# Tuning a nanobody against a DUF3168 protein

The target is a DUF3168 domain-containing protein from Alphaproteobacteria.

Target sequence: MSDPSLALQGAIVARLKGSPPLVALIADRVFDEVKAGAAFPYLTIGDGQVIGDDDECSETSEVTFQIHAWSRSPADTGYPKIKSILSAVRTAMRVPLTLDGFDLLSQEFTQTQFLREPDGGLTRHAVIEFRFIIVHP

Starting nanobody, numbered sequentially rather than by an antibody scheme: EVQLVESGGGLVQPGGSLTLSCAASGSDFSSERLAWYRQAPGKKRELVAGITTRGRTVYADSVKGRFTISRDNAKNSVYLQMNSLRAEDTAVYYCAVLAVVSPDLDHWGQGTLVTVSS

The predicted pose of the binder on its target:
């Protein structure tokens, strides 16, 4: 059985890199693993969490993905850039993804959180989360 | 904007049947993902049945074989036929259009109560 989390991750990355408003803010800086010295701002994509929650539906998988946004002061004092990035991500994700080998039943925004990094306010960090219900072939 | 109105709920005895209806107004109904969710008191809302844009139907394991979801695009309606009802099916049932909008906001109906009790 194909891994729906892998297909979903690839589709998310492709959607984000193909969104002109987002590209204008972060260029192609969408990473699964950020290297030292990466230019700000950027996004990182989590590995996806298959939820073993017990709606007991064996025909579907529920998967969450967190997308992390990172920006840095002084270029982002007051968070206007990171908030614009989150808005662009949410807009890009308003159209359902197309997944190879799977059918998509649900794609929903769940929440955003702004997180404080312990670096004296240098780094702005936010998380935006989406939840998917994927139908197995 | 899509507006959804559920109907057909009520009190029914165990083993009985009900048909829930959901009428939609607004956008192109035929291209939407559709689902029925339910929420019992003190529990989180759970998926009961869904129809993908490709027309594939899916069901929660607890209702498979007893419930049938269908759509009528001419009437902009989605239905949930519920047979062999059990006490644990007691809940408020909601229909939803599952485009990509948060489930807390725009594409949910008001709900219709189903009570399965002697």
């Amino acid at each position: 059985m194909s891994d729906p989390s892998l297909a979903l991750q690839g589709a998310i990355v492709a959607r984000l890199k193909g969104s002109p408003p987002l590209v204008a803010l972060i260029a192609d800086r969408v990473f699964d693993e950020v290297k030292a010295g990466a230019a700000f701002p950027y996004l990182t994509i989590g590995d996806g969490q298959v939820i073993g929650d017990d709606d007991e539906c064996s025909e579907t998988s529920e998967v969450t993905f967190q997308i992390h946004a990172w920006s840095r002061s002084p270029a982002d004092t007051g968070y206007p850039k990171i908030k614009s990035i989150l808005s662009a991500v949410r807009t890009a994700m308003r159209v359902p993804l197309t997944l190879d080998g799977f059918d998509l039943l649900s794609q929903e925004f769940t929440q955003t959180q702004f997180l404080r990094e312990p670096d004296g306010g240098l780094t702005r960090h936010a998380v935006i989360e989406f939840r998917f219900i994927i139908v197995h072939p | 904007e899509v507006q959804l109105v559920e109907s057909g709920g009520g009190l029914v005895q165990p083993g009985g049947s009900l048909t829930l209806s959901c009428a939609a107004s607004g956008s192109d109904f035929s291209s939407e993902r559709l689902a029925w969710y339910r929420q019992a008191p003190g529990k989180k809302r759970e998926l009961v049945a869904g129809i993908t844009t490709r027309g594939r139907t899916v069901y929660a394991d607890s209702v498979k074989g007893r419930f049938t979801i269908s759509r009528d695009n001419a009437k902009n309606s989605v239905y949930l036929q519920m047979n062999s009802l059990r006490a644990e099916d007691t809940a408020v049932y909601y229909c939803a259009v599952l485009a990509v909008v948060s489930p807390d906001l725009d594409h949910w109906g008001q709900g219709t109560l189903v009570t399965v009790s002697s």

Every structure and outcome here comes from prediction, and none was measured.

## 1. R33L and P103Y

The first mutant combined R33L in CDR1 with P103Y in CDR3, and the calculation disfavored it. R33 had rested against target P96, L104 and L105 and hydrogen-bonded to the L104 backbone, while P103 only grazed target F109. Leucine's side chain cannot make that bond, a plausible cost. However, the mutant could not be placed reliably on the target, and either substitution may have been responsible.

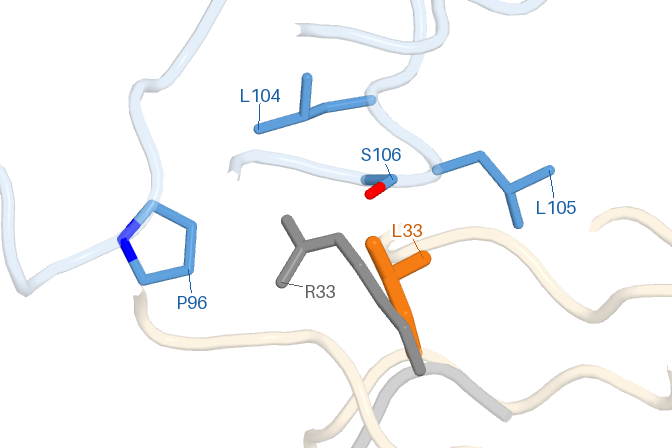
R33L beside target P96, L104, L105 and S106, with the old side chain gray, the new one orange and target residues blue. Each close-up shows one of several predicted models, with close polar atoms joined by dashes; the text counts only contacts that most of the models share.

## 2. R33F and R56N

Pairing R33F with R56N in CDR2 was also disfavored. Like R33, binder R56 had combined packing with a backbone hydrogen bond, in its case to target V135 and H136 respectively. No dependable binding mode emerged. Phenylalanine lacks a side-chain donor and asparagine has a much shorter reach, so both bonds may have been lost.

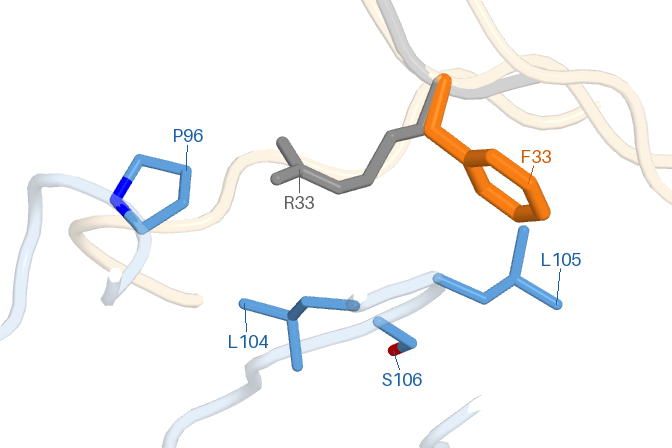
R33F laid onto the parent's pose, near target P96, L104, L105 and S106.

## 3. R33G and T52N

R33G together with T52N in CDR2 was disfavored, so the starting design remained the parent sequence. T52 had hydrogen-bonded to target D103 and packed against D103 and V135. The mutant's placement was uncertain, but glycine removes the entire side chain at 33, and asparagine changes the shape presented to target D103.

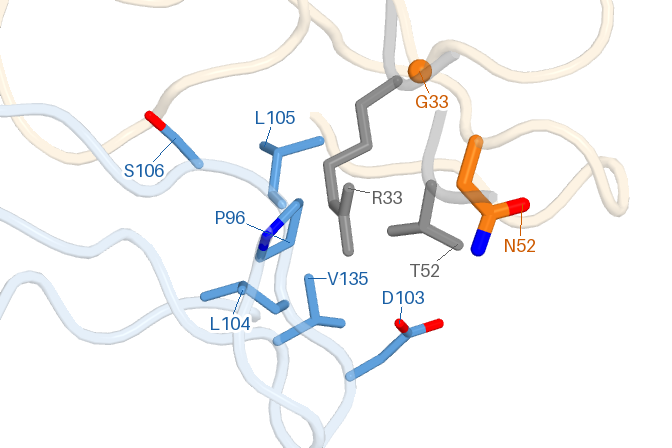
T52N and R33G overlaid on the parent's pose, with target P96, D103, L104, L105, S106 and V135.

## 4. R56D

On its own, R56D was disfavored by the calculation. The arginine's contacts with target V135 and H136 gave way to a complex too uncertain to interpret. Aspartate is short and cannot donate a side-chain hydrogen bond. It also brings negative charge near target E59 and D103, where a positive residue probably fits better.

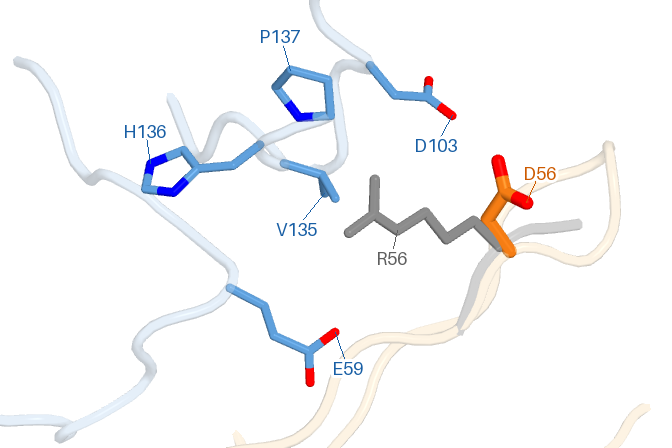
R56D superimposed on the parent's pose, among target E59, D103, V135, H136 and P137.

## 5. A99G and D106N

Two CDR3 substitutions, A99G and D106N, were favored by the calculation and entered the parent sequence. A99 had only brushed target P96, whereas G99 also made light contact with L105, S106 and Q107 on a target strand. D106 had lacked a consistent partner, but N106 packed against target E108 and hydrogen-bonded to it.

Replacing an acid with an amide plausibly turned repulsion from that glutamate into attraction, and losing a methyl group may have let the loop approach the strand. Neither substitution was tested alone.

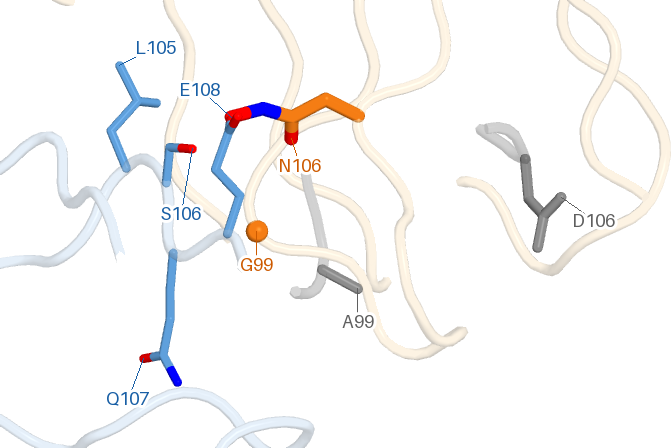
A99G and D106N alongside target L105, S106, Q107 and E108.

## 6. V100P and L105F

The next mutant added V100P and L105F to the binder's CDR3; it was favored, and both were carried forward. V100 had touched target R94 and P96 in the starting design but had no stable contact in the current parent. P100 packed against target P96, while binder position 105 had no lasting contact as either leucine or phenylalanine.

Proline offers a compact nonpolar ring and restricts the backbone, which may have steadied the loop. An indirect contribution from F105 is also possible.

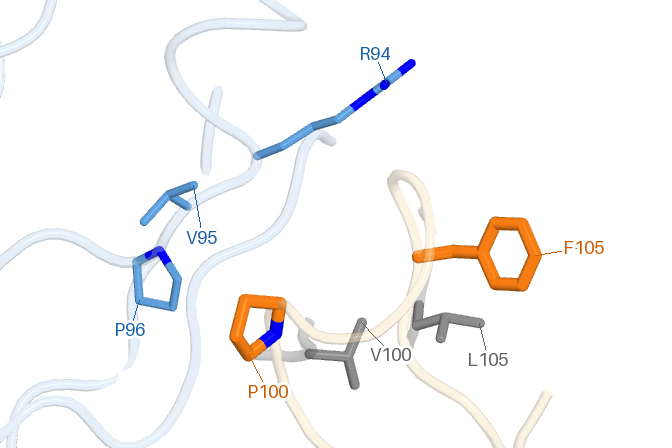
V100P and L105F with target R94, V95 and P96.

## 7. L34F and P100W

Combining L34F in CDR1 with P100W was strongly disfavored. In the parent, L34 barely reached target L105 and P100 lay against target P96; the mutant had no trustworthy docked arrangement. Tryptophan may be too bulky for the proline's place, and it gives up the backbone restraint. Position 34 usually faces a nanobody's core, so phenylalanine could also have strained the fold.

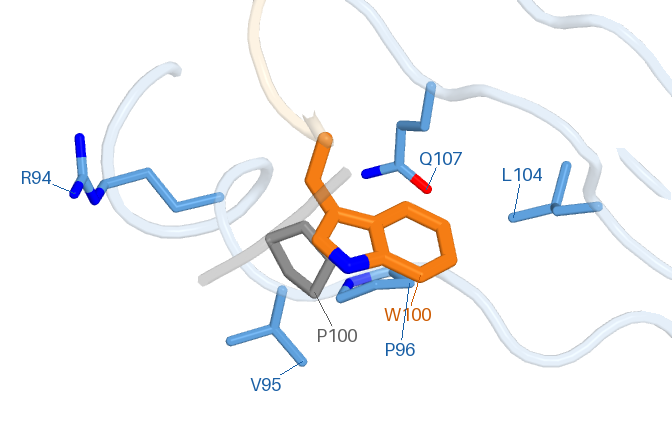
P100W near target R94, V95, P96, L104 and Q107.

## 8. I51Y

I51Y, in CDR2, was disfavored by the calculation. Both residues merely skimmed target L105, but the surrounding contacts shifted. Binder T52 gained packing with target V135, and T53 gained packing and a backbone hydrogen bond with target L104. Meanwhile, binder R33, V58 and Y59 lost their respective contacts with target L105, T60 and E59.

The larger ring probably nudged the loop, and the new contacts apparently did not repay the losses.

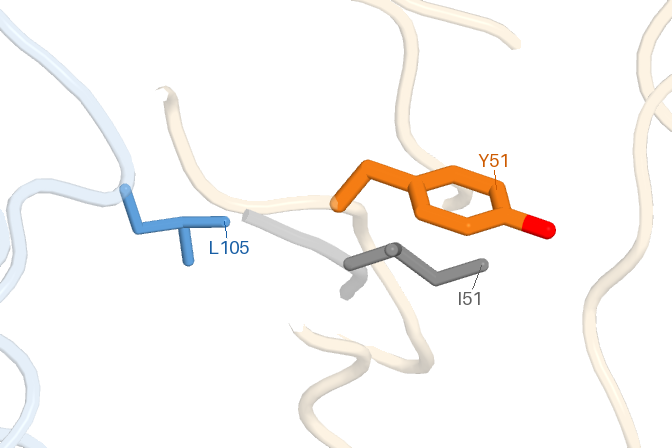
I51Y next to target L105.

## 9. R56F and N106R

The mutant carrying R56F and N106R was heavily disfavored. It replaced two hydrogen-bonding residues, R56 at the target H136 backbone and N106 at target E108, and its orientation on the target was unresolved. An arginine near a glutamate looks attractive on paper, but any benefit here was too small to rescue the pair.

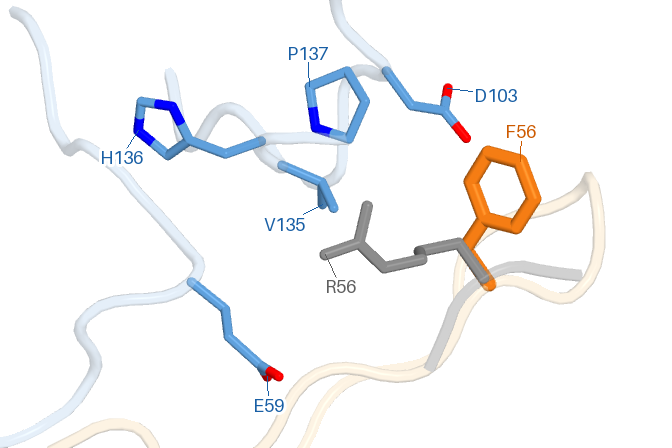
R56F with target E59, D103, V135, H136 and P137.

## 10. Y59G

Trimming a CDR2 side chain with Y59G was disfavored. The backbone hydrogen bond to target E59 survived, as it needs no ring. The losses appeared in CDR3, where binder D104 gave up a salt bridge with target R90 and N106 its hydrogen bond to target E108. The tyrosine may support the binder's shape, though the local contacts do not explain this distant effect.

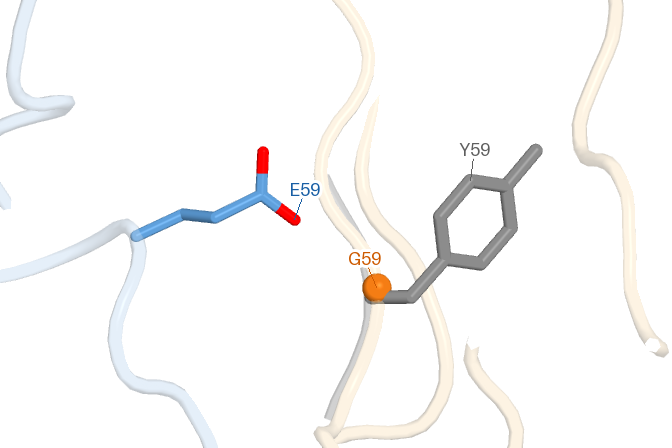
Binder Y59G beside target E59.

## 11. T52N

Tested alone, T52N was strongly disfavored by the calculation. In this parent, T52 hydrogen-bonded to target D103 and packed against D103 and L105, whereas the mutant yielded no convincing complex. Asparagine can also form hydrogen bonds, so polarity alone seems insufficient. Threonine's compact pairing of a hydroxyl and a methyl probably suits the neighboring acid and leucine.

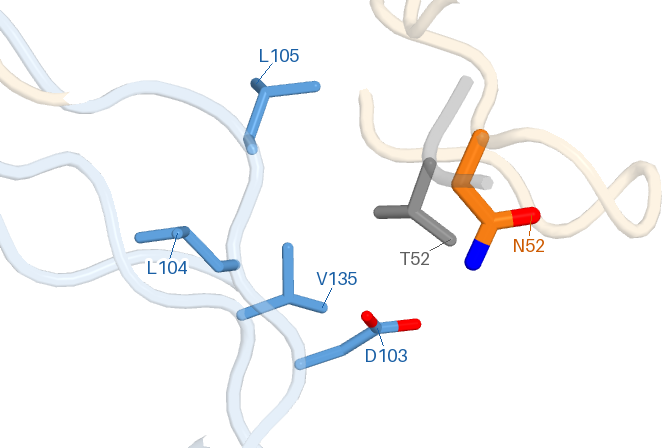
T52N laid onto the parent's pose, with target D103, L104, L105 and V135.

## 12. G50V and R56K

G50V with R56K, both in CDR2, was disfavored by a wide margin. G50 had lightly touched target L105, and valine may have crowded that spot. Lysine keeps the charge of R56 but lacks its flat guanidinium group, so it may not reproduce the contacts with target V135 and H136. Without a reliable model of the mutant, both explanations remain tentative.

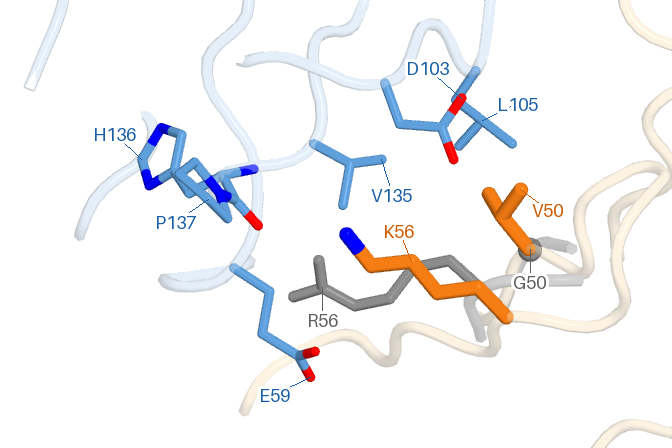
R56K and G50V overlaid on the parent's pose, near target E59, D103, L105, V135, H136 and P137.

## 13. R56F and D104N

When R56F was paired with D104N in CDR3, the calculation strongly disfavored the result. Binder D104 had formed salt bridges with R90 and R94 on a target helix, which neutral asparagine cannot do. The same acid-to-amide swap belonged to a favored mutant at position 106, but there the partner was acidic. This mutant's binding geometry was unclear, and R56F could account for some or all of the penalty.

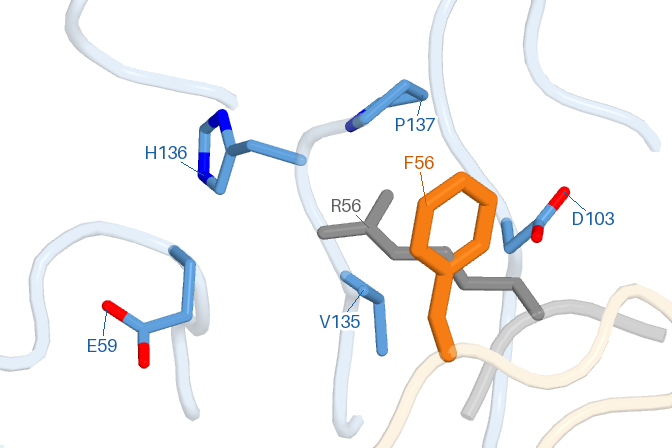
R56F amid target E59, D103, V135, H136 and P137.

## 14. V58I and L98D

V58I in CDR2 plus L98D in CDR3 was disfavored. I58 kept the valine's contacts with target E59 and V135 but lost T60. D98 still touched target S106 and added a hydrogen bond to the Q107 backbone, yet neither it nor binder T52 now packed against target L105. The polar gain may not have offset the lost nonpolar contact, although the two substitutions were not separated.

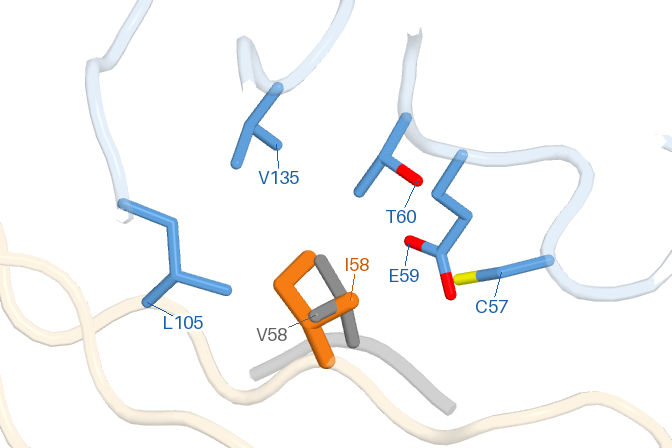
V58I with target C57, E59, T60, L105 and V135.

## 15. E32L

The single CDR1 substitution E32L was strongly favored by the calculation and was kept. Neither residue made persistent contact with the target, but CDR3 engaged more closely. G99 gained a backbone-to-backbone hydrogen bond with target Q107, P100 packed against target V95, and N106 added a backbone hydrogen bond to target E108.

The effect therefore looks indirect. Removing a charge or adding a nonpolar neighbor may have helped CDR3 settle along the target strand.

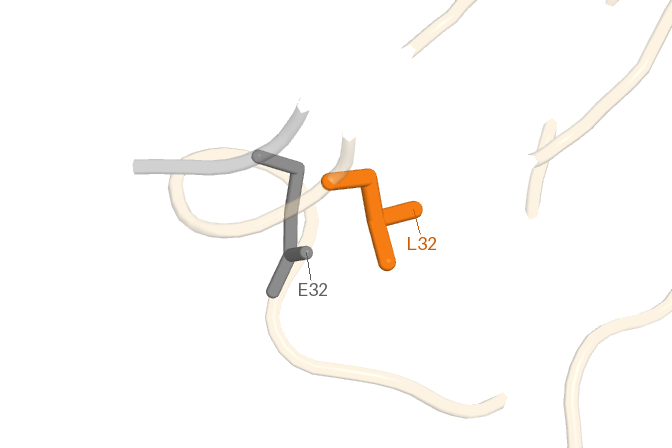
E32L, with no target residue close enough to be drawn.

## The resulting design

The best design carried E32L, A99G, V100P, L105F and D106N. The calculation strongly favored it over the start, and its interface was predicted with confidence.

Final sequence: EVQLVESGGGLVQPGGSLTLSCAASGSDFSSLRLAWYRQAPGKKRELVAGITTRGRTVYADSVKGRFTISRDNAKNSVYLQMNSLRAEDTAVYYCAVLGPVSPDFNHWGQGTLVTVSS

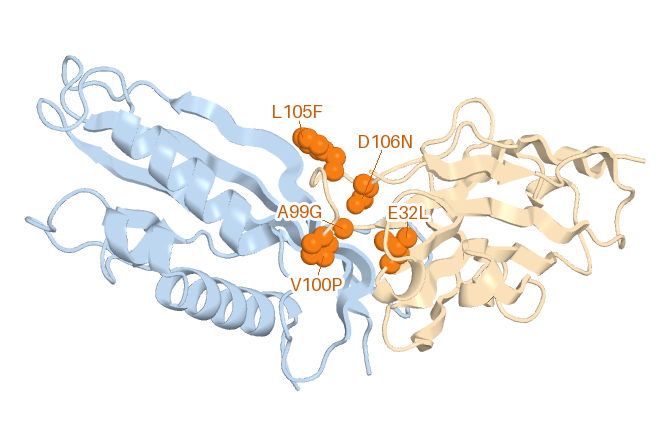
The whole final complex, with the target pale blue, the binder pale orange and side chains that differ from the start as orange spheres.

## What this target wants from a binder

The predictions favor covering the target's nonpolar P96, L105 and V135 while satisfying nearby polar groups. On the binder, that means long, hydrogen-bonding arginines at 33 and 56, a compact threonine at 52 facing target D103, and aliphatic residues at 58 and 98. Single substitutions support the choices at 52 and 56, while the others rest on paired changes. Framework D61 hydrogen-bonded to target E56 and S58, and K64 formed a salt bridge with target E59, though neither was varied.

In CDR3, the predictions favor glycine at 99 against the target Q107 backbone, proline at 100 against target P96, an acid at 104 for target R90 and R94, and a neutral amide at 106 for target E108. Binder D104 and F105 also met target F109 in the final model. Away from the contact surface, leucine is preferred over glutamate at binder position 32.

The calculations argue against an acid at binder position 56, asparagine at 52, tyrosine at 51 and glycine at 59. Less directly, they discourage replacing R33, putting a charge at 98, or adding bulk at 34, 50 or 100.